A minibinder against a TetR/AcrR family regulator

The starting design is a 71-residue minibinder that rests one helix and the edge of a beta sheet against a helical surface of its target, a TetR/AcrR family transcriptional regulator from Pseudomonadota. All structures here are models, and every effect on binding is a computed judgment of the modelled interface, not a measurement.

Target sequence: MGTKGEGNRQRIVSAADNLFYRNGYNQTSFQDISDATGIPRGNFYYYFKTKDEILNAVVDSRVAELSTMLQQCEAATADARERLHLFTDMLEFKRDDVLQSGCPIGTLSSELAKAHGAVNDDSASDGLRQDRSGQELSRPEISRQEKSKQVFLLLRDWVQKQFAALGVDDAADLAMDLLARMQGVTVMACAFKDADFMRRSHREINDWIDMKTRNA

Starting binder sequence: MKNGKLIKEKKVDGLDIKVYRFEDDDGKEREVIAERDGKHILKVKLADGEVVTDFAEKLAFRELFKEAEKQ

On the binder's helix, Phe55, Lys58 and Leu59 cover a largely nonpolar target patch that includes Met69, Leu86, Met90 and Phe93, while Arg62 pairs with target Glu82. The sheet and its loops meet more polar ground, around target His85, Asp89, Arg95, Arg199 and Arg203. Each design below edits the running best, initially this starting binder.

The first design changes aspartate 54 to isoleucine, in a binder loop where the aspartate only grazes target Phe93. Compared with the running best, the edit is predicted to reduce affinity sharply. No reliable pose emerges, and so faint a contact does not explain the loss. The aspartate may instead help start the adjoining helix, as this residue type often does.

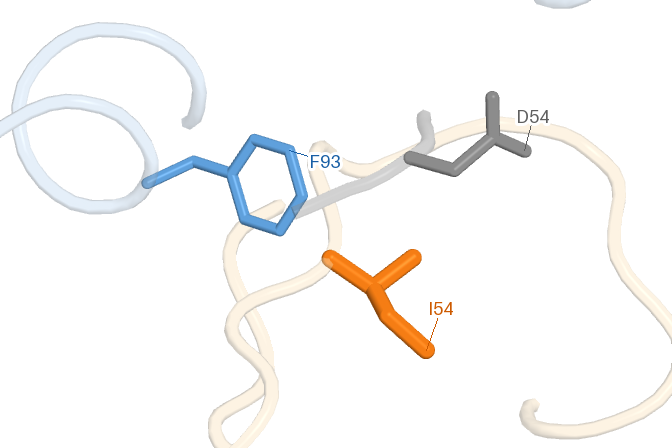
Aspartate 54 to isoleucine near target Phe93, laid onto the earlier pose, with the old side chain gray, the new one orange and target residues blue. Only one of the repeated predictions is pictured each time, with dashes for its possible hydrogen bonds; the text counts only contacts that most of the models share.

The next design changes histidine 40 to lysine, phenylalanine 55 to isoleucine, alanine 56 to histidine and lysine 58 to tyrosine. His40 hydrogen-bonds to target Asp89 and lies against His85, His202 and Asn206. Phe55 sits among target Met69, Gln72, Cys73, Met90 and Phe93, while Ala56 brushes Gln72 and Lys58 leans on Phe93. With these edits, the modelled binder appears to underperform the running best by far. It finds no dependable placement, plausibly because well-buried rings on both sheet and helix are replaced at once.

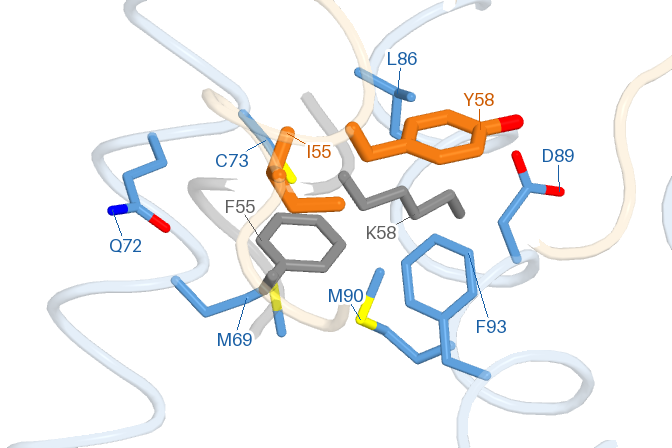
Phenylalanine 55 to isoleucine and lysine 58 to tyrosine, with target residues including Met69, Met90 and Phe93.

Arginine 62 to isoleucine alters a binder helix residue that forms a salt bridge with target Glu82 and rests on Leu86. The variant behaves computationally as a severely compromised binder, without a settled pose. Isoleucine offers nonpolar surface but neither reach nor charge, suggesting that the link to Glu82 matters.

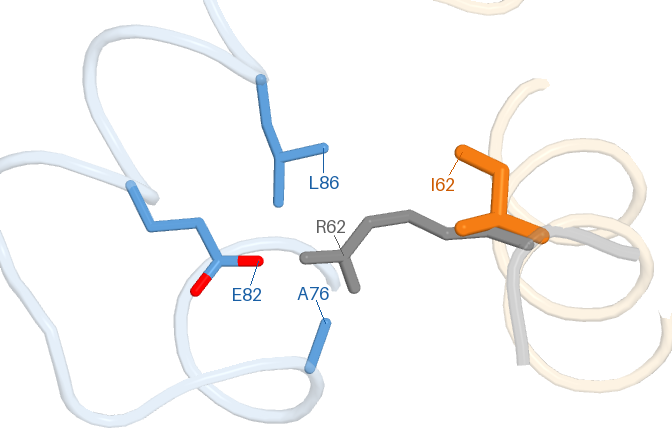
Arginine 62 to isoleucine, with target Ala76, Glu82 and Leu86.

Lysine 58 to leucine changes the binder helix where it lies against target Phe93. Predicted affinity relative to the running best rises. Leucine keeps the same partner, and probably suits the aromatic ring better because it brings a compact hydrocarbon surface with no charge to hydrate. This design becomes the running best.

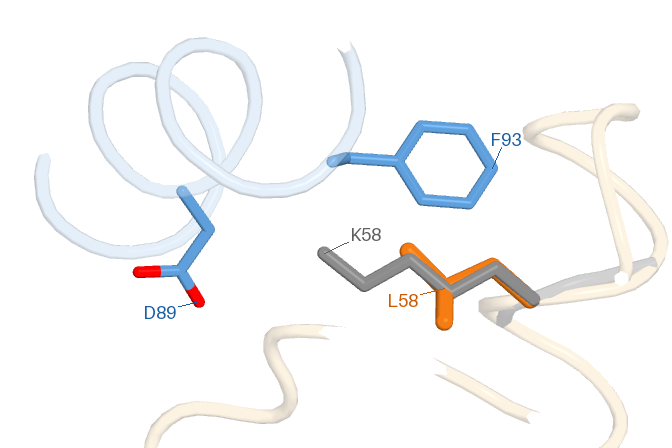
Lysine 58 to leucine, with target Asp89 and Phe93.

Another design combines leucine 15 to isoleucine, aspartate 37 to tyrosine, phenylalanine 55 to valine and leucine 58 to methionine. In the sheet, Leu15 contacts target Arg199 and Asp37 pairs with Arg203, while Phe55 and Leu58 share target Phe93. The set is predicted to reduce affinity greatly. Ile15 and Met58 keep their partners, but Tyr37 meets Arg203 without a salt bridge, and Val55 no longer reaches Cys73 or Phe93. Binder Asp13 also loses a backbone hydrogen bond to Arg199. Lost charge pairing and an underfilled patch could both contribute.

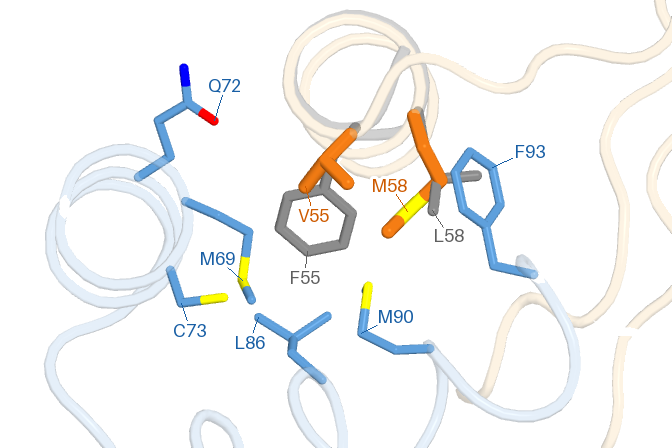
Phenylalanine 55 to valine and leucine 58 to methionine, with target residues including Cys73, Met90 and Phe93.

Lysine 70 to alanine shortens a residue at the end of the binder's helix that has no lasting target contact. With it in place, the modelled binder appears to match the running best. Alanine is equally uninvolved, as expected away from the interface, and the edit is not kept.

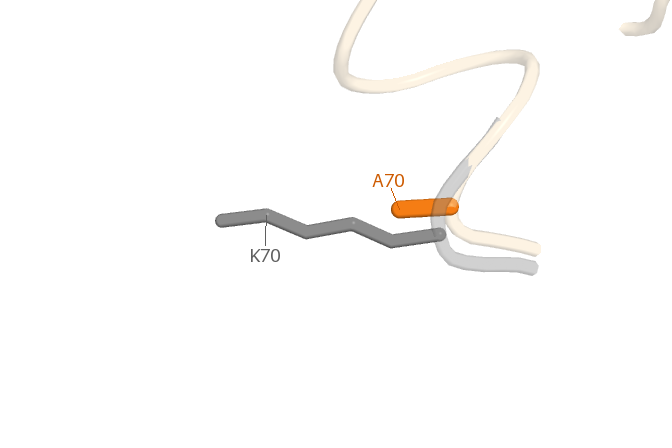
Lysine 70 to alanine, with no target residue near enough to draw.

Histidine 40 to asparagine comes with leucine 58 to phenylalanine and phenylalanine 65 to leucine. His40 bonds to target Asp89, Leu58 covers Phe93, and Phe65 has no regular partner. The variant is modelled as a much poorer binder. Phe58 still meets Phe93, but Asn40 retains only His202, and binder Lys39 lets go of target His85. New salt bridges from binder Glu35 to Arg95 and Asp37 to Arg199 do not compensate. Asparagine seems a poor substitute for the ring, although it is not tested alone.

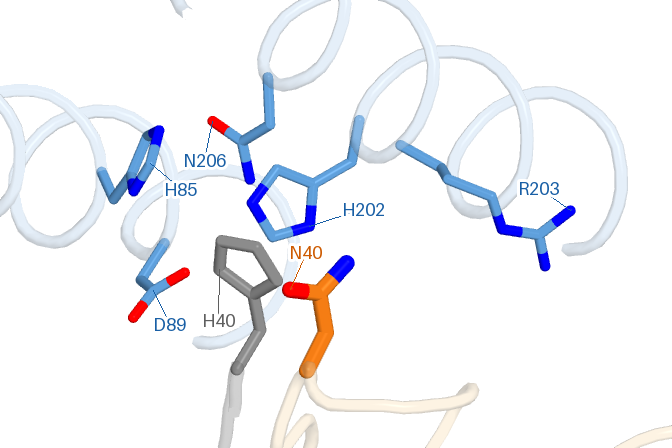
Histidine 40 to asparagine, with target His85, Asp89, His202, Arg203 and Asn206.

The following design changes leucine 15 to glutamate, phenylalanine 55 to leucine and leucine 59 to asparagine. Leu15 lies on target Arg199, Phe55 fills the nonpolar patch, and Leu59 touches Gln72, Ala76 and Leu86. Predicted affinity falls steeply, and no convincing pose remains. Shrinking one helix side chain while making another polar probably weakens the packing, whatever glutamate might offer Arg199.

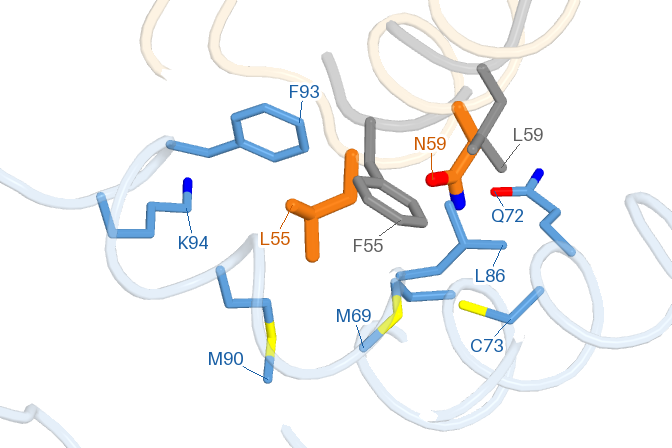
Phenylalanine 55 to leucine and leucine 59 to asparagine, with target residues including Met69, Gln72, Leu86 and Met90.

Lysine 43 to tyrosine replaces a positive charge on the binder's sheet that sits close to the likewise positive target Arg95. The edit is predicted to reduce affinity. Tyr43 lies against Arg95 and hydrogen-bonds to Asp96, while binder Asp13 loses its backbone bond to Arg199. The local contacts look favorable and do not readily explain the result. One possibility is that a positive charge is useful near Asp96, despite Arg95.

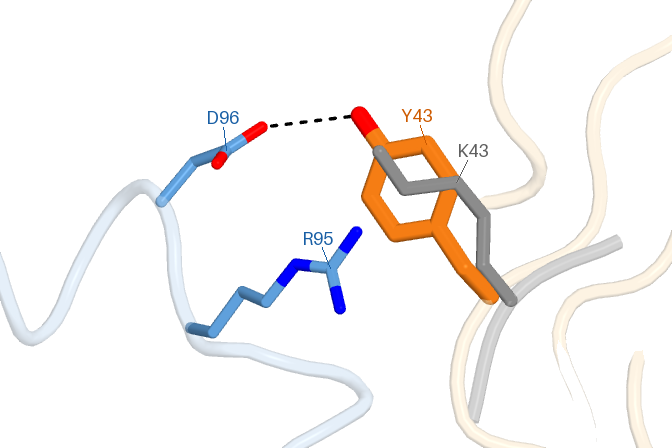
Lysine 43 to tyrosine, with target Arg95 and Asp96.

Next come glutamate 35 to proline, aspartate 54 to glutamate, phenylalanine 55 to tyrosine and arginine 62 to tryptophan. Glu35 and Asp54 lightly touch target Arg95 and Phe93, respectively, while Phe55 occupies the patch and Arg62 pairs with Glu82. The modelled binder appears to fall far short of the running best and has no reliable pose. Proline may disrupt its strand, and tryptophan cannot form the salt bridge, so little can be concluded about Tyr55 itself.

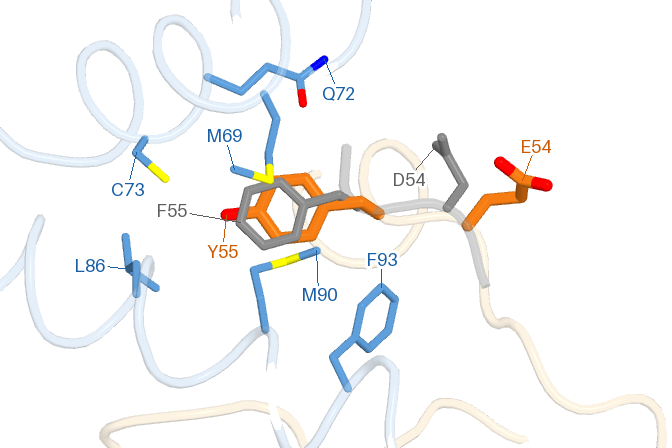
Phenylalanine 55 to tyrosine and aspartate 54 to glutamate, laid onto the earlier pose, with target residues including Met69, Met90 and Phe93.

A further design changes lysine 39 to proline, isoleucine 41 to leucine, alanine 47 to methionine and aspartate 48 to threonine. Lys39, in a loop, hydrogen-bonds to target His85, and Ile41 skims Asp89. The other two loop residues make no persistent target contact. The variant behaves computationally as an improved binder. Pro39 gives up His85, Leu41 still only skims Asp89, and Met47 and Thr48 stay clear, so contacts do not account for the gain. Proline might stiffen the turn before His40, but no edit can be credited separately. All four enter the running best.

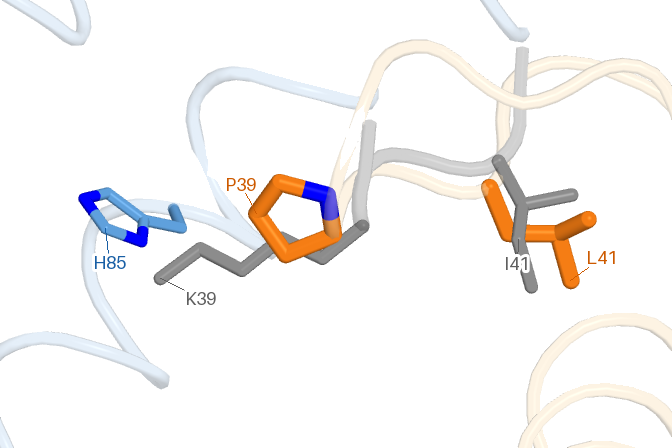
Lysine 39 to proline and isoleucine 41 to leucine, with target His85.

Lysine 43 to arginine is paired with phenylalanine 55 to tryptophan and glutamate 63 to lysine. Lys43 sits near target Arg95, Phe55 lies in the patch, and Glu63 has no regular partner. Predicted affinity rises. Arg43, still near Arg95, forms a salt bridge with Asp96. Trp55 keeps the phenylalanine's partners, extends to Leu86 and Asp89, and hydrogen-bonds to the backbone of Met69. Lys63 stays off the interface, and binder Leu59 loses touch with Ala76. Fuller packing and the new polar links are both plausible causes, and all three edits are carried forward.

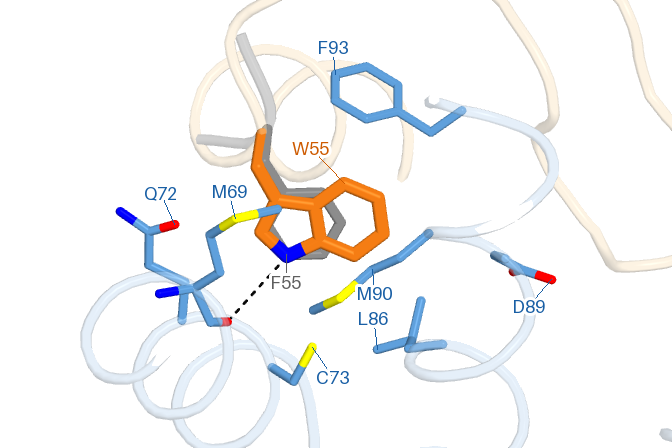
Phenylalanine 55 to tryptophan, with target residues including Met69, Leu86, Asp89 and Phe93.

The next design changes lysine 45 to methionine, tryptophan 55 to phenylalanine and leucine 58 to phenylalanine. Lys45 has no stable target contact, Trp55 spans the patch, and Leu58 lies on target Phe93. Together the edits are predicted to reduce affinity. Met45 remains uninvolved and Phe58 keeps Phe93, but Phe55 gives up Leu86, Asp89 and the bond to Met69. This supports a role for tryptophan without isolating it.

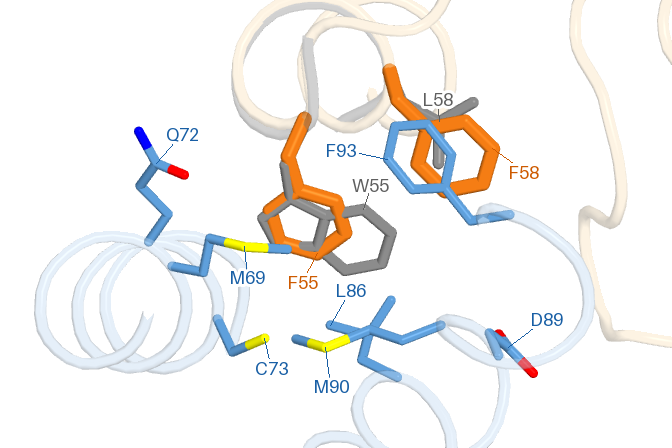
Tryptophan 55 to phenylalanine and leucine 58 to phenylalanine, with target residues including Met69, Leu86, Asp89 and Phe93.

Leucine 15 to tryptophan accompanies alanine 56 to serine and arginine 62 to isoleucine. Leu15 contacts target Arg199, Ala56 grazes Gln72, and Arg62 engages Glu82 and Leu86. The modelled binder appears to underperform the running best badly. Trp15 and Ser56 keep their partners, while Ile62 retains only Leu86. Across the interface, binder His40 loses Asp89, and Glu35 loses a salt bridge to Arg95 present in the running best. Given its effect alone, Ile62 is the leading suspect.

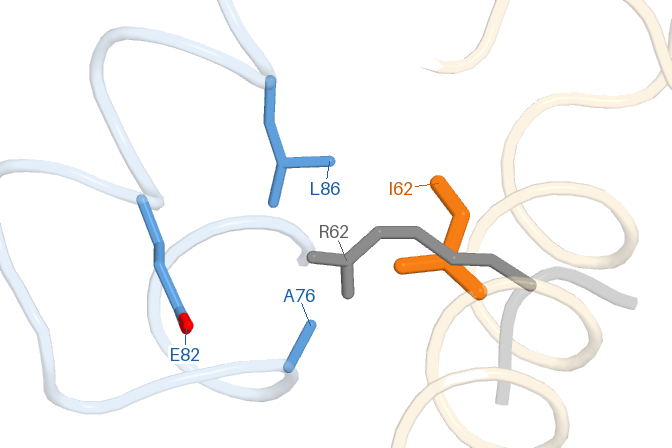
Arginine 62 to isoleucine, with target Ala76, Glu82 and Leu86.

Another design changes leucine 42 to phenylalanine, arginine 43 to isoleucine and alanine 56 to leucine. Leu42 rests on target Glu92, Arg43 pairs with Asp96, and Ala56 just reaches Gln72. The variant is modelled as a heavily compromised binder. Leu56 presses more fully on Gln72, but the pose shifts, Phe42 loses steady contact and Ile43 forfeits the salt bridge. Binder Glu35 loses Arg95, and His40 leaves His85 and trades its bond with Asp89 for one with target Asp210. The edits seem to pull the sheet away from its polar partners.

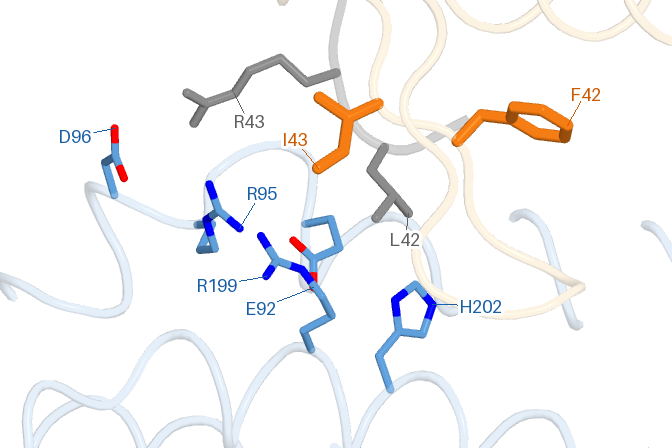
Arginine 43 to isoleucine and leucine 42 to phenylalanine, with target Glu92, Arg95, Asp96, Arg199 and His202.

Leucine 15 to arginine is combined with aspartate 37 to phenylalanine and arginine 62 to isoleucine. The original residues meet target Arg199, Arg203 and Glu82, respectively. Predicted affinity falls sharply, with no trustworthy pose. The edits remove the charge pairing with Arg203 and Glu82 and could set a positive charge against Arg199, any of which may contribute.

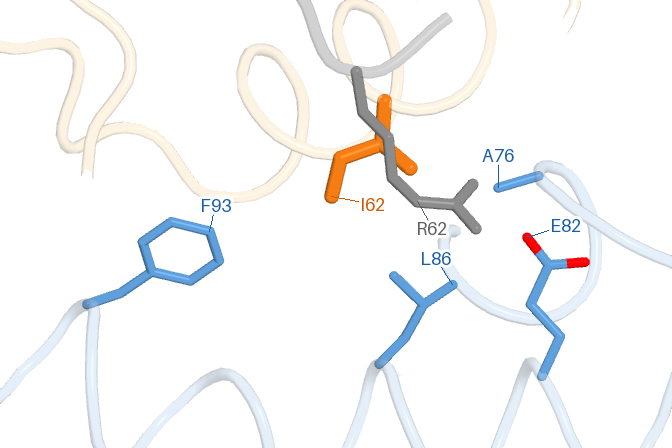
Arginine 62 to isoleucine, with target Ala76, Glu82, Leu86 and Phe93.

The overall best is the design that introduces Arg43, Trp55 and Lys63, on top of Leu58, Pro39, Leu41, Met47 and Thr48. It is predicted to bind far better than the start, with a confidently modelled interface in which the unedited binder Lys66 also pairs with target Glu82.

Final binder sequence: MKNGKLIKEKKVDGLDIKVYRFEDDDGKEREVIAERDGPHLLRVKLMTGEVVTDWAELLAFRKLFKEAEKQ

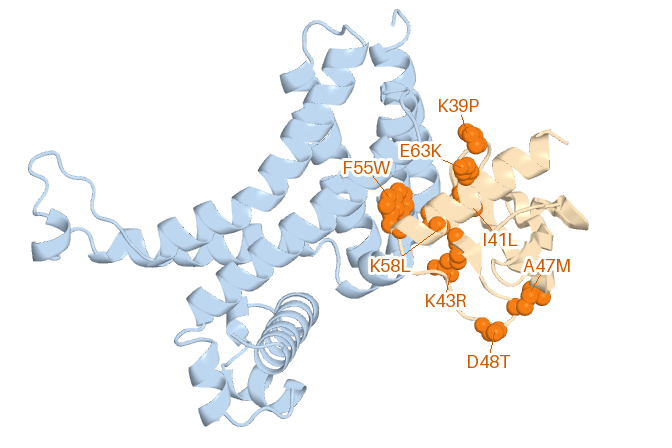
The final complex, with the target pale blue, the binder pale orange and side chains that differ from the start as orange spheres.

Against this target, the predictions favor a nonpolar center flanked by matched charges. On the binder's helix, they favor tryptophan at 55 to fill the target patch and bond to the Met69 backbone, leucine at 58 against Phe93, leucine at 59 against Leu86, and arginine at 62 to reach Glu82. On the sheet, they favor His40 against target Asp89, Arg43 toward Asp96, acidic residues at 35 and 37 facing Arg95 and Arg203, and leucines at 15 and 42 against Arg199 and Glu92. The single edits argue against isoleucine at 54 or 62 and tyrosine at 43. Less directly, the combined edits argue against smaller aliphatic residues at 55, a polar residue at 59, replacing His40 or removing the charge at 37.